The surface this antibody covers is mostly helical, with aromatic and aliphatic side chains set among polar ones and bordered by short stretches of strand and loop. It belongs to a sulfotransferase family protein from Gammaproteobacteria, and the sequence used may be a single domain of it. The binder is an Fv, made of heavy-chain (HC) and light-chain (LC) variable domains. Every structure and outcome here is computed, with nothing measured in a laboratory.

Target sequence: MKAPRKIFITGLPRTGTTSICQAMLDLGFKVAHTAYSAEARSCAEVIADTPIFCDFEVLSKQYPEAKFVHLTRDSALWLPSIKQLLNRMFKNVTRTDGGFNPTLKRCYQSVFSPLTRDNINSDQFLSSIYQQHYHAVLNCFKEQPNRLLVIDVAQPESFTQLLSFLAIDSAPISGFKQVNIGGKITYWNSIKHINKVDSNLK

Starting antibody: VH: QVQLVQSGAEVKKPGSSVKVSCKASGGDFLIEIYSWVRQAPGQGLEWMGGILPILRKTNYAQKFQGRVTITADESTSTAYMELSSLRSEDTAVYYCARAVIDDVIDGLDVWGQGTTVTVSS VL: QSVLTQPPSVSEAPRQRVTISCSGSSSIMGSYGINWYQQLPGKAPKLLIYYDDERPSGVSDRFSGSKSGTSASLAISGLQSEDEADYYCAAWNFVKIRAVFGGGTQLTVL

Computed backbone of the complex, before any changes:
Amino acid sequence: MKAPRKIFITGLPRTGTTSICQAMLDLGFKVAHTAYSAEARSCAEVIADTPIFCDFEVLSKQYPEAKFVHLTRDSALWLPSIKQLLNRMFKNVTRTDGGFNPTLKRCYQSVFSPLTRDNINSDQFLSSIYQQHYHAVLNCFKEQPNRLLVIDVAQPESFTQLLSFLAIDSAPISGFKQVNIGGKITYWNSIKHINKVDSNLK
Amino acid sequence: QVQLVQSGAEVKKPGSSVKVSCKASGGDFLIEIYSWVRQAPGQGLEWMGGILPILRKTNYAQKFQGRVTITADESTSTAYMELSSLRSEDTAVYYCARAVIDDVIDGLDVWGQGTTVTVSS
Amino acid sequence: QSVLTQPPSVSEAPRQRVTISCSGSSSIMGSYGINWYQQLPGKAPKLLIYYDDERPSGVSDRFSGSKSGTSASLAISGLQSEDEADYYCAAWNFVKIRAVFGGGTQLTVL
Repeated sequence: MKAPRKIFITGLPRTGTTSICQAMLDLGFKVAHTAYSAEARSCAEVIADTPIFCDFEVLSKQYPEAKFVHLTRDSALWLPSIKQLLNRMFKNVTRTDGGFNPTLKRCYQSVFSPLTRDNINSDQFLSSIYQQHYHAVLNCFKEQPNRLLVIDVAQPESFTQLLSFLAIDSAPISGFKQVNIGGKITYWNSIKHINKVDSNLK
Repeated sequence: QVQLVQSGAEVKKPGSSVKVSCKASGGDFLIEIYSWVRQAPGQGLEWMGGILPILRKTNYAQKFQGRVTITADESTSTAYMELSSLRSEDTAVYYCARAVIDDVIDGLDVWGQGTTVTVSS
Repeated sequence: QSVLTQPPSVSEAPRQRVTISCSGSSSIMGSYGINWYQQLPGKAPKLLIYYDDERPSGVSDRFSGSKSGTSASLAISGLQSEDEADYYCAAWNFVKIRAVFGGGTQLTVL
């Protein structure tokens, strides 16, 4: 019984992946917030964001014992946040002569399809993508519902639900840290921890 | 072509409980949301609560918190609503309604025929 | 007290156009948009409009919806006697599993 435990975070960007990844570090897991290499995927016990929000169906088959955590967020908070992100990323995610990592470009272009200036500024488009993605996650696990947890990190009961799902009886922390408290943004790269796994690990 | 068929009319005494069933056919019961909405005589629609069966996730309107229990039986594709401590003002038609989680439609798109519950001494 | 406010009744002549309003707080009106339901006498409600202005398959294009700020509207053109019904606006949130209904509007076609 030596297969490494895998936990995948399927939430769309801007649903609190930094908060849950910080909590997983504090719980003693090796965590990659994104994973672009086979080595990063092999080394990390927890992987979130890219490529997980795109590739969860394939990963569910490749890791049949893996558990998945899907992050939700209130649409009134998610819509402005995802618009800001997608507008900032648009040039570098759509160019063919460089920009962002090819895996990141593929995931964003696949999930937010068609990825156009008009669509990334449309509440109806973004809400449709959110719904489609949530449905795909639920459908992926309907025959194995015990592999899936769905939480909103902002809700008070969510951390207890995570511990129960992972069968953790005691933890060194009591809740998710609010990474954007008072308008202050905590970026993943600013978090220092020995168990962080580099996205491009070789 | 999802259909929702509800259990028959009930006459109840104050202080008792009622449990209404809603059998779904067609559709994907586990990943669809089942809600309960009531309508007292001459009154508007009042949402009571709902369930997403795959997660066993429920939410109840504050007015009914503590008196309503919504459950789902996967093996029979049946949702249930139980309302306890009945009062005369609970006399109403009780509807079940379904929502899909997809990118084509939103809201309560399929409704049962309704179940009349009369609370009288 | 109702979170979504509708006029209790509206009336208009056949073949004319009527508008039914719905207003609420910015937090409720800012969820997944506004749905509209038609309830014919003695019948279960029927979804007419979702996401403020989308129609399900099989709903006539005589029905249209819109939303601006904290106010939403259902418009019915070419009024027919079979349009006499109660009309409800609602806010729906599939993630939270929550609906909030307006008080309803009785439409009379004179």

Numbering runs sequentially along each chain. Antibody residues carry HC or LC, and all others belong to the target. At the start, the HC loops lie along the target from Ser128 to Pro145 and reach Val150, while the LC meets Thr72, Asp74, Gln124, Tyr130, Gln131 and Tyr134. Each design is compared with the parent sequence, the best one up to that point.

The first design makes HC Asp102→Lys in CDR-H3, where the aspartate has a backbone-mediated hydrogen bond with Gln131. Predicted affinity increases, and the mutation enters the parent sequence. The lysine has no steady target contact, but its neighbours shift: HC Ile31 gains Lys142, HC Leu52 gains Leu138, and HC Ile101 trades Tyr134 for Gln131, while a little packing is lost elsewhere. The benefit is probably indirect, perhaps from reversing a charge in an acidic loop.

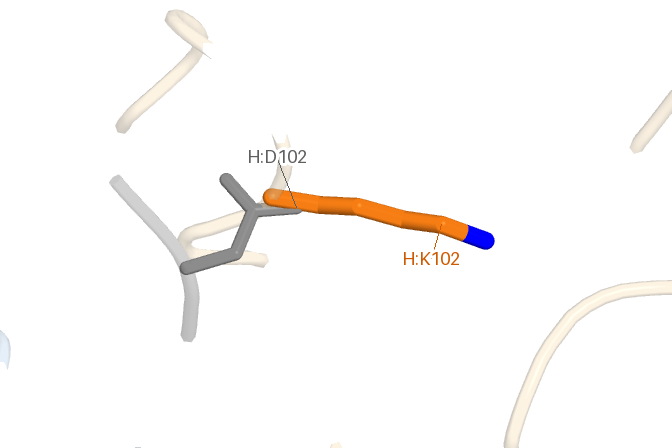
HC Asp102→Lys, with the old binder laid onto the new pose and no target residue near enough to draw; close-ups show the old side chain gray, the new one orange and target residues blue. The close-ups each come from a single predicted structure, whose polar contacts are dashed; the description keeps to bonds found in a majority of the models.

HC Ile101→Thr alters the adjacent residue, which packs against Gln131 and His135 and has a backbone hydrogen bond with the latter. The mutation is predicted to be harmless but brings no gain, so the parent sequence stands. Threonine only grazes His135. New contacts from LC Ser31 to Ser75 and from LC Val95 to Thr72 may offset the loss.

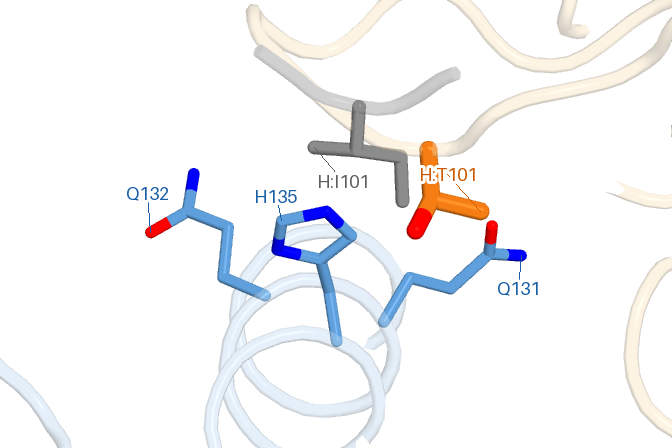
HC Ile101→Thr with target Gln131, Gln132 and His135.

The next design pairs HC Ile54→Met in CDR-H2 with LC Val95→Leu in CDR-L3. The isoleucine rests on Lys142 and Pro145, the valine on Tyr130, Gln131 and Tyr134. This design is predicted to bind more tightly, and both mutations are carried forward. Methionine keeps the old contacts and adds Leu138 and Phe141, while leucine spans Thr72, Tyr130 and Tyr134. Longer side chains without a β-branch plausibly reach these nonpolar surfaces better, though this comparison cannot divide the credit.

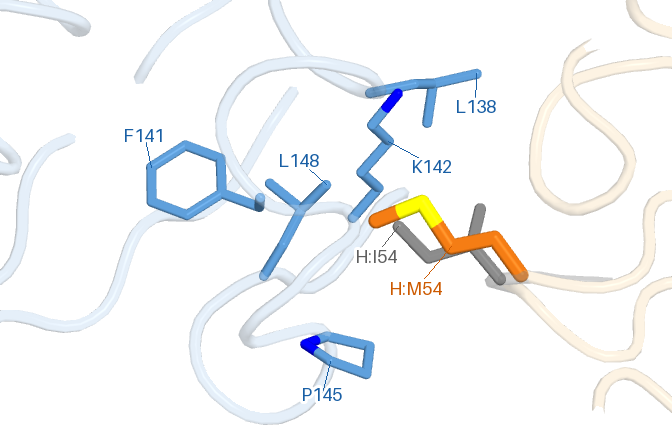
HC Ile54→Met with target Leu138, Phe141, Lys142, Pro145 and Leu148.

LC Phe94→Leu replaces a CDR-L3 ring that lies against Tyr130, Gln131 and Tyr134. It is predicted to diminish binding and is dropped. Leucine retains only Tyr134, which suggests that it covers this stretch of helix less well than the broad, flat ring.

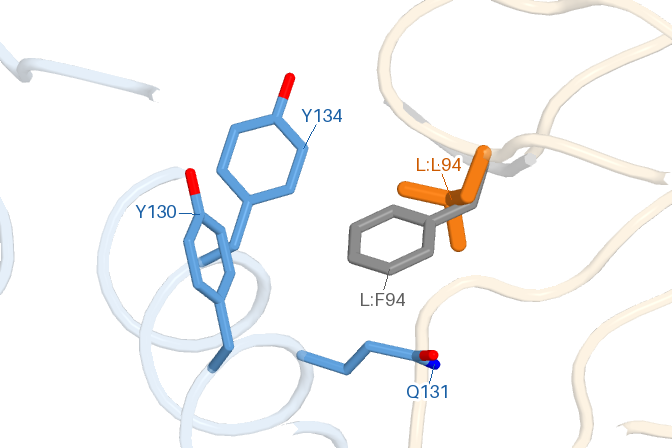
LC Phe94→Leu with target Tyr130, Gln131 and Tyr134.

LC Phe94→Asn changes the same ring, together with HC Ile105→Arg at a CDR-H3 residue that has a backbone hydrogen bond with Gln131. Predicted affinity is essentially unchanged, and neither mutation is kept. Asparagine merely brushes Gln131, arginine finds no lasting partner, and HC Ile101 loses its bond to Gln131. The contacts do not explain why these losses are tolerated, but the result shows that the ring is not indispensable in every context.

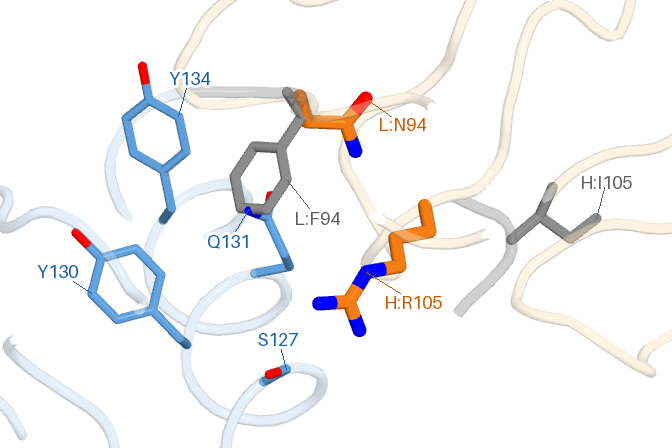
LC Phe94→Asn and HC Ile105→Arg with target Ser127, Tyr130, Gln131 and Tyr134.

LC Leu95→Phe enlarges the side chain that touches Thr72, Tyr130 and Tyr134. The calculation strongly disfavors it. Phenylalanine keeps both tyrosines but exchanges Thr72 for Gln131, while LC Phe94 loses Tyr130 and HC Ile101 loses its Gln131 bond. A rigid ring here appears to disturb its neighbours in both chains.

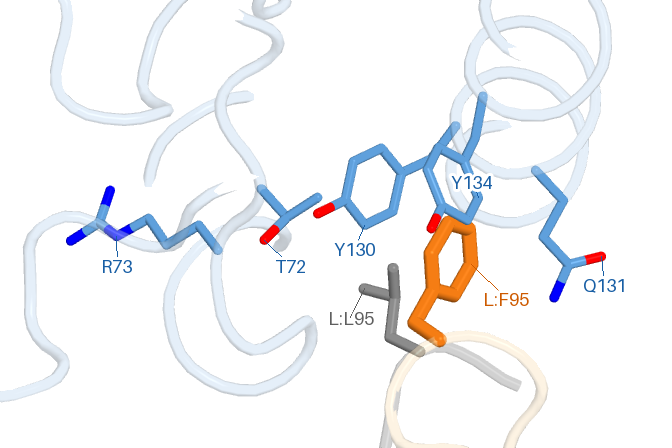
LC Leu95→Phe with target Thr72, Arg73, Tyr130, Gln131 and Tyr134.

In CDR-H2, HC Leu52→Ile changes a residue in only glancing contact with Tyr134 and Leu138. The mutation is predicted to be harmful and is set aside. Isoleucine keeps just the faint Tyr134 contact. So small a difference explains little, although the β-branch may sit less comfortably within the antibody's own loop.

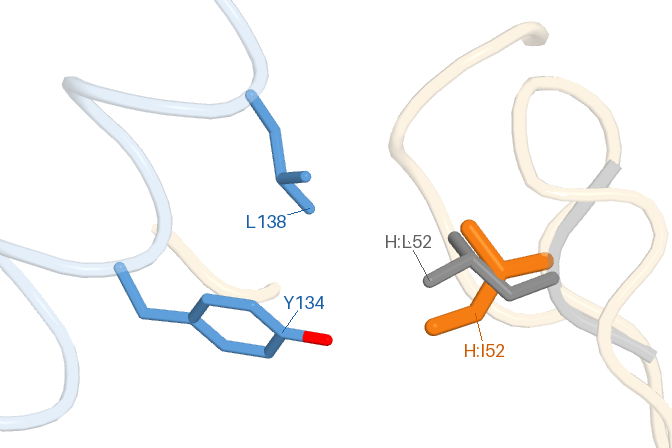
HC Leu52→Ile with target Tyr134 and Leu138.

HC Ile101→Leu makes the opposite exchange in CDR-H3. In the current parent sequence, the isoleucine packs against Tyr134 and His135 and has a backbone hydrogen bond with Gln131. The mutation is predicted to boost binding and is adopted. Leucine has exactly the same partners, so the contacts offer no explanation. Moving the branch one carbon outward may improve the fit against the two rings.

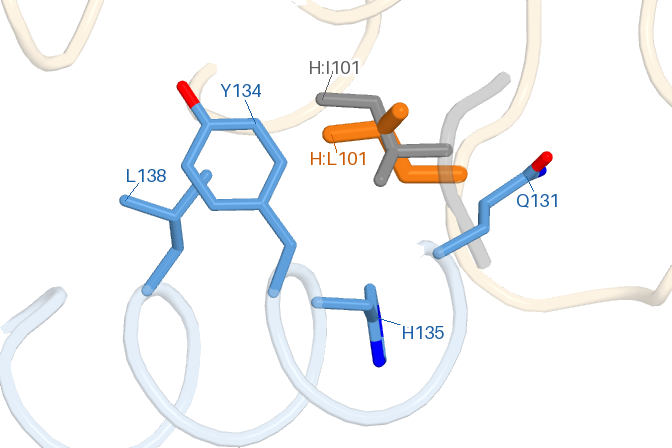
HC Ile101→Leu with target Gln131, Tyr134, His135 and Leu138.

HC Val100→Pro and HC Leu101→Glu come together. Both old residues have backbone hydrogen bonds with Gln131, and the leucine also covers Tyr134 and His135. Predicted affinity decreases sharply, and the pair is rejected. Both new residues only skim His135, with glutamate also near Asn139, and HC Asp103 loses its Gln131 bond as well. Proline restricts the backbone and lacks an amide hydrogen, while glutamate puts a charge where nonpolar packing was, so either could be responsible.

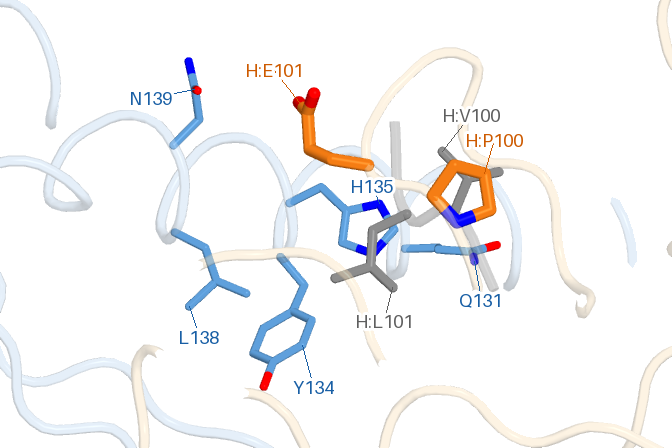
HC Val100→Pro and HC Leu101→Glu with target Gln131, Tyr134, His135, Leu138 and Asn139.

LC Leu95→Pro returns to the residue spanning Thr72, Tyr130 and Tyr134. This design is predicted to bind much more weakly and goes no further. Proline holds only Tyr130, and HC Leu101 loses both Tyr134 and its Gln131 bond, although HC Asp106 gains a bond to that glutamine. The short, constrained residue probably cannot fill the site, and the effect seems to spread to CDR-H3.

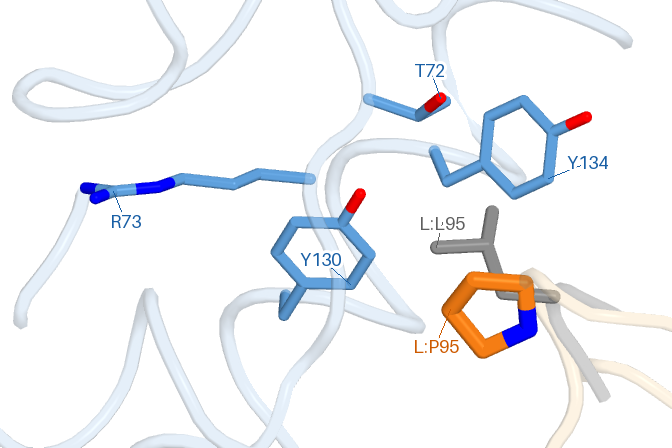
LC Leu95→Pro with target Thr72, Arg73, Tyr130 and Tyr134.

LC Leu95→Val restores the starting residue in place of the leucine that contacts Thr72 and both tyrosines. It is predicted to be very harmful, so leucine stays. Valine reaches Thr72 and Tyr130 but misses Tyr134. HC Leu101 also loses Tyr134, and both it and HC Asp103 lose their Gln131 bonds. This single reversal shows that LC Leu95 matters in its own right in the present background, probably because its length helps both chains settle around Tyr134.

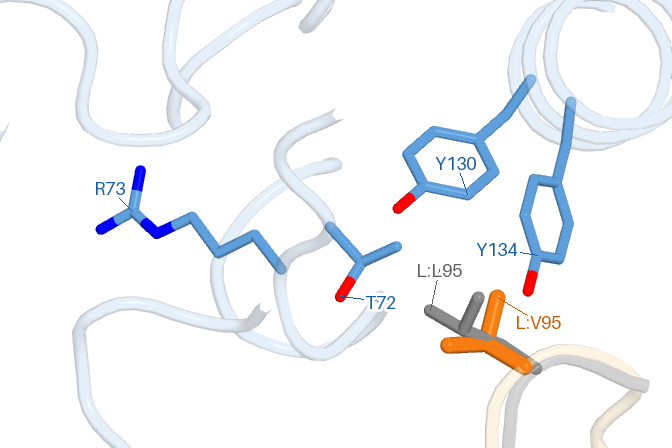
LC Leu95→Val with target Thr72, Arg73, Tyr130 and Tyr134.

Another design combines HC Leu101→Gln with HC Val104→His. The leucine engages Gln131, Tyr134 and His135, whereas the valine hardly meets Ser128 and Gln132. The calculation disfavors the pair, and the parent sequence is retained. Histidine forms hydrogen bonds with Ser128 and Gln132, and glutamine packs against Gln131 and His135 but leaves Tyr134. The backbone bonds to Gln131 from HC positions 100, 101 and 103 disappear. The new polar contacts seem not to repay these losses, though neither mutation is tested alone.

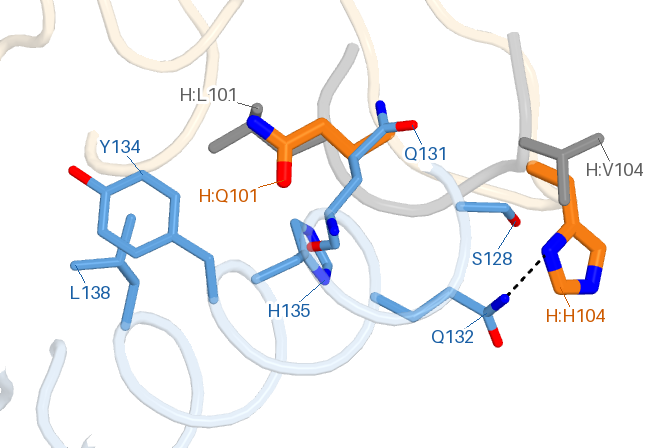
HC Leu101→Gln and HC Val104→His with target Ser128, Gln131, Gln132, Tyr134, His135 and Leu138.

HC Asp28→Asn in CDR-H1 and LC Tyr51→Phe in CDR-L2 alter opposite edges of the interface. The aspartate forms a salt bridge with Lys142, and the tyrosine lies on Gln124 and Ser127, hydrogen bonding to the serine. Together they are predicted to diminish binding, and neither is retained. Asparagine makes only faint contact with Asn139 and Lys142. Phenylalanine still packs, adding Asp123 and a backbone bond with Gln124, but the Ser127 bond is gone. The missing charge, the missing hydroxyl or both could account for the decline.

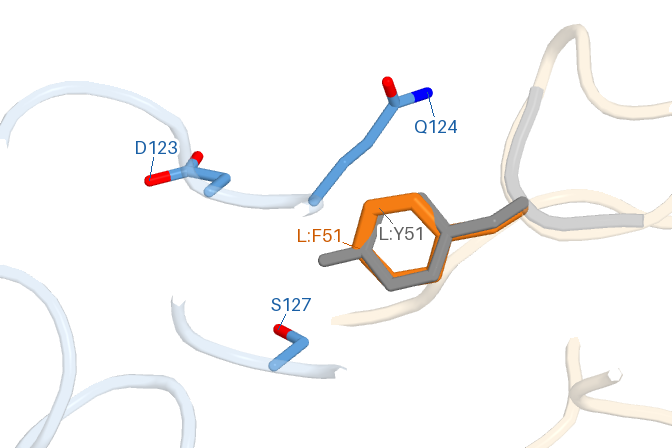
LC Tyr51→Phe with target Asp123, Gln124 and Ser127.

HC Met54→Trp is joined by HC Lys102→Tyr. The methionine covers Leu138, Phe141, Lys142 and Pro145, and the lysine by now rests against His135. Predicted affinity falls steeply, and the design is discarded. The antibody cannot be placed reliably on the target, so no new contacts can be trusted. Large rings may be hard to accommodate where flexible chains were, but that remains a guess.

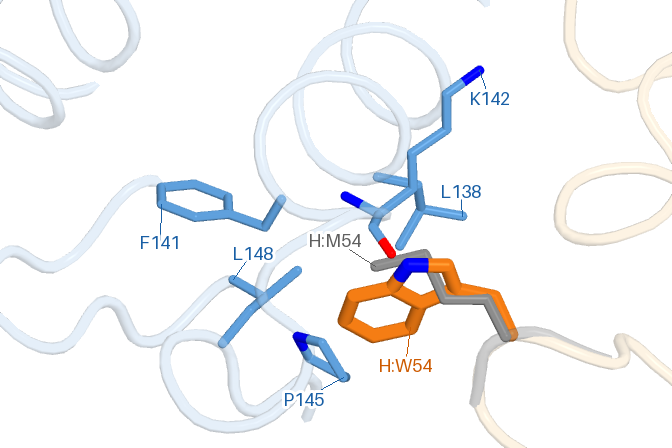
HC Met54→Trp with target Leu138, Phe141, Lys142, Pro145 and Leu148.

HC Ile31→Phe and LC Ser31→Asp change the first CDR of each chain. The isoleucine touches His135, Leu138, Asn139 and Lys142, and the serine has a backbone hydrogen bond with Ser75. This design is predicted to bind far more weakly and is not kept. Both positions retain their partners, and aspartate adds Ala76, yet HC Met54 loses Phe141 and HC Ile105 loses its Gln131 bond. The ring may displace its neighbours, or the new acid may be repelled by nearby Asp74.

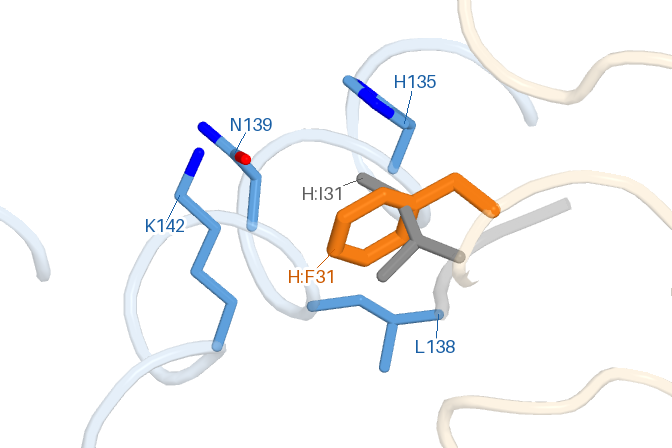
HC Ile31→Phe with target His135, Leu138, Asn139 and Lys142.

LC Phe94→Gly removes the side chain lying on Tyr130, Gln131 and Tyr134. The mutation is strongly disfavored by the calculation, so phenylalanine remains. Glycine makes no stable contact, and HC Val100, HC Leu101 and HC Asp103 all lose their bonds to Gln131. Since asparagine was tolerated in an earlier paired design, lost packing may be only part of the cause, with glycine's flexibility also loosening the loops.

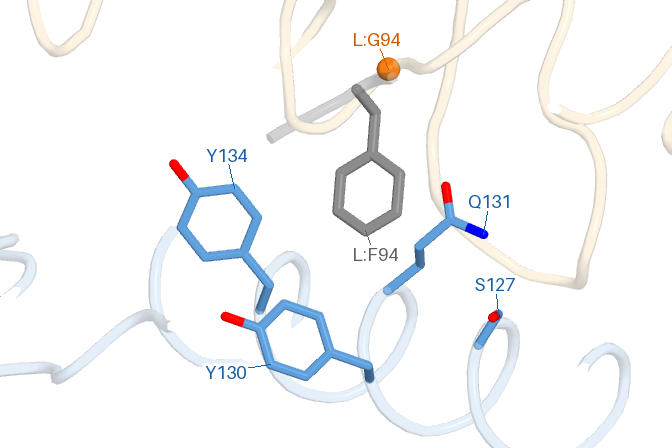
LC Phe94→Gly with target Ser127, Tyr130, Gln131 and Tyr134.

HC Leu30→Met changes a CDR-H1 residue that only just reaches Lys142. It is predicted to be harmless, with no advantage that would change the parent sequence. Methionine has no steady partner, and the contact shifts elsewhere are mixed, as might be expected of a position at the rim.

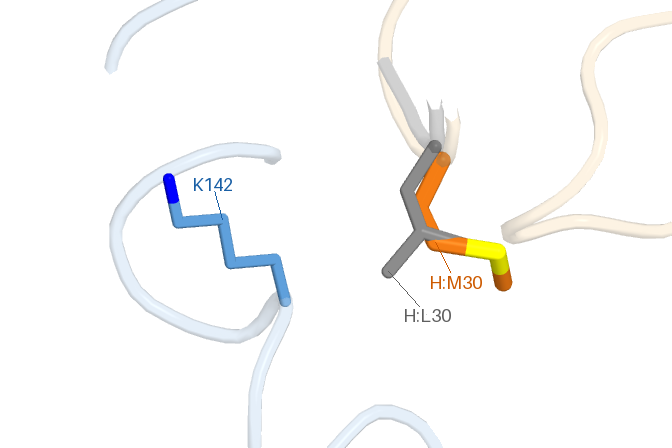
HC Leu30→Met with target Lys142.

The best design overall carries HC Ile54→Met, HC Ile101→Leu, HC Asp102→Lys and LC Val95→Leu. It is predicted to bind much more tightly than the starting antibody, and its interface is modelled with confidence.

Final antibody: VH: QVQLVQSGAEVKKPGSSVKVSCKASGGDFLIEIYSWVRQAPGQGLEWMGGILPMLRKTNYAQKFQGRVTITADESTSTAYMELSSLRSEDTAVYYCARAVLKDVIDGLDVWGQGTTVTVSS VL: QSVLTQPPSVSEAPRQRVTISCSGSSSIMGSYGINWYQQLPGKAPKLLIYYDDERPSGVSDRFSGSKSGTSASLAISGLQSEDEADYYCAAWNFLKIRAVFGGGTQLTVL

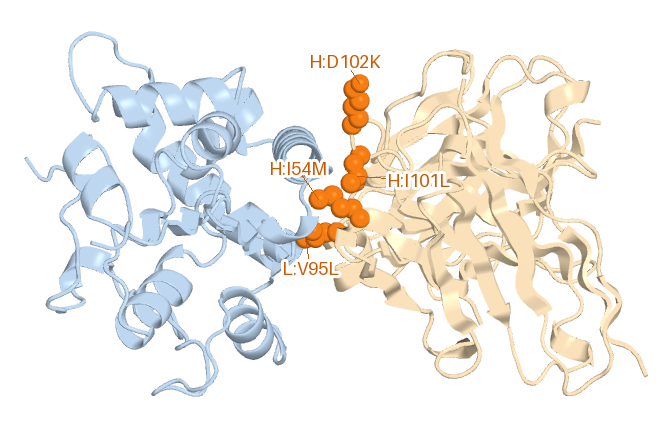
The whole final complex, with the target pale blue, the binder pale orange and the side chains that differ from the start as orange spheres.

The predictions favor a binder that closes around Tyr130, Gln131, Tyr134 and His135 from both chains. Leucine is the clear preference at LC 95, where it spans Thr72 and the tyrosines, and at HC 101, where it meets Tyr134 and His135. Phenylalanine is the safest choice at LC 94. CDR-H3 should keep the shape that supports its backbone hydrogen bonds with Gln131, since many disfavored designs lose some of them. Lysine is preferred to aspartate at HC 102, apparently for indirect reasons.

Around Leu138, Phe141, Pro145 and Val150, the favored design uses non-aromatic, nonpolar side chains: HC Ile31, HC Leu52, HC Met54 and HC Leu55. At the edges it keeps HC Asp28 paired with Lys142, LC Lys96 paired with Asp74, and LC Tyr51 and LC Glu54 hydrogen bonded to Ser127 and Gln124, though none of these polar contacts is tested alone.

The calculations argue against phenylalanine, proline or valine at LC 95, leucine or glycine at LC 94, and isoleucine at HC 52. On the weaker evidence of paired mutations, they also discourage large rings at HC 31, 54 and 102, proline at HC 100, glutamate or glutamine at HC 101, an acid at LC 31, and removing the charge of HC Asp28 along with the hydroxyl of LC Tyr51.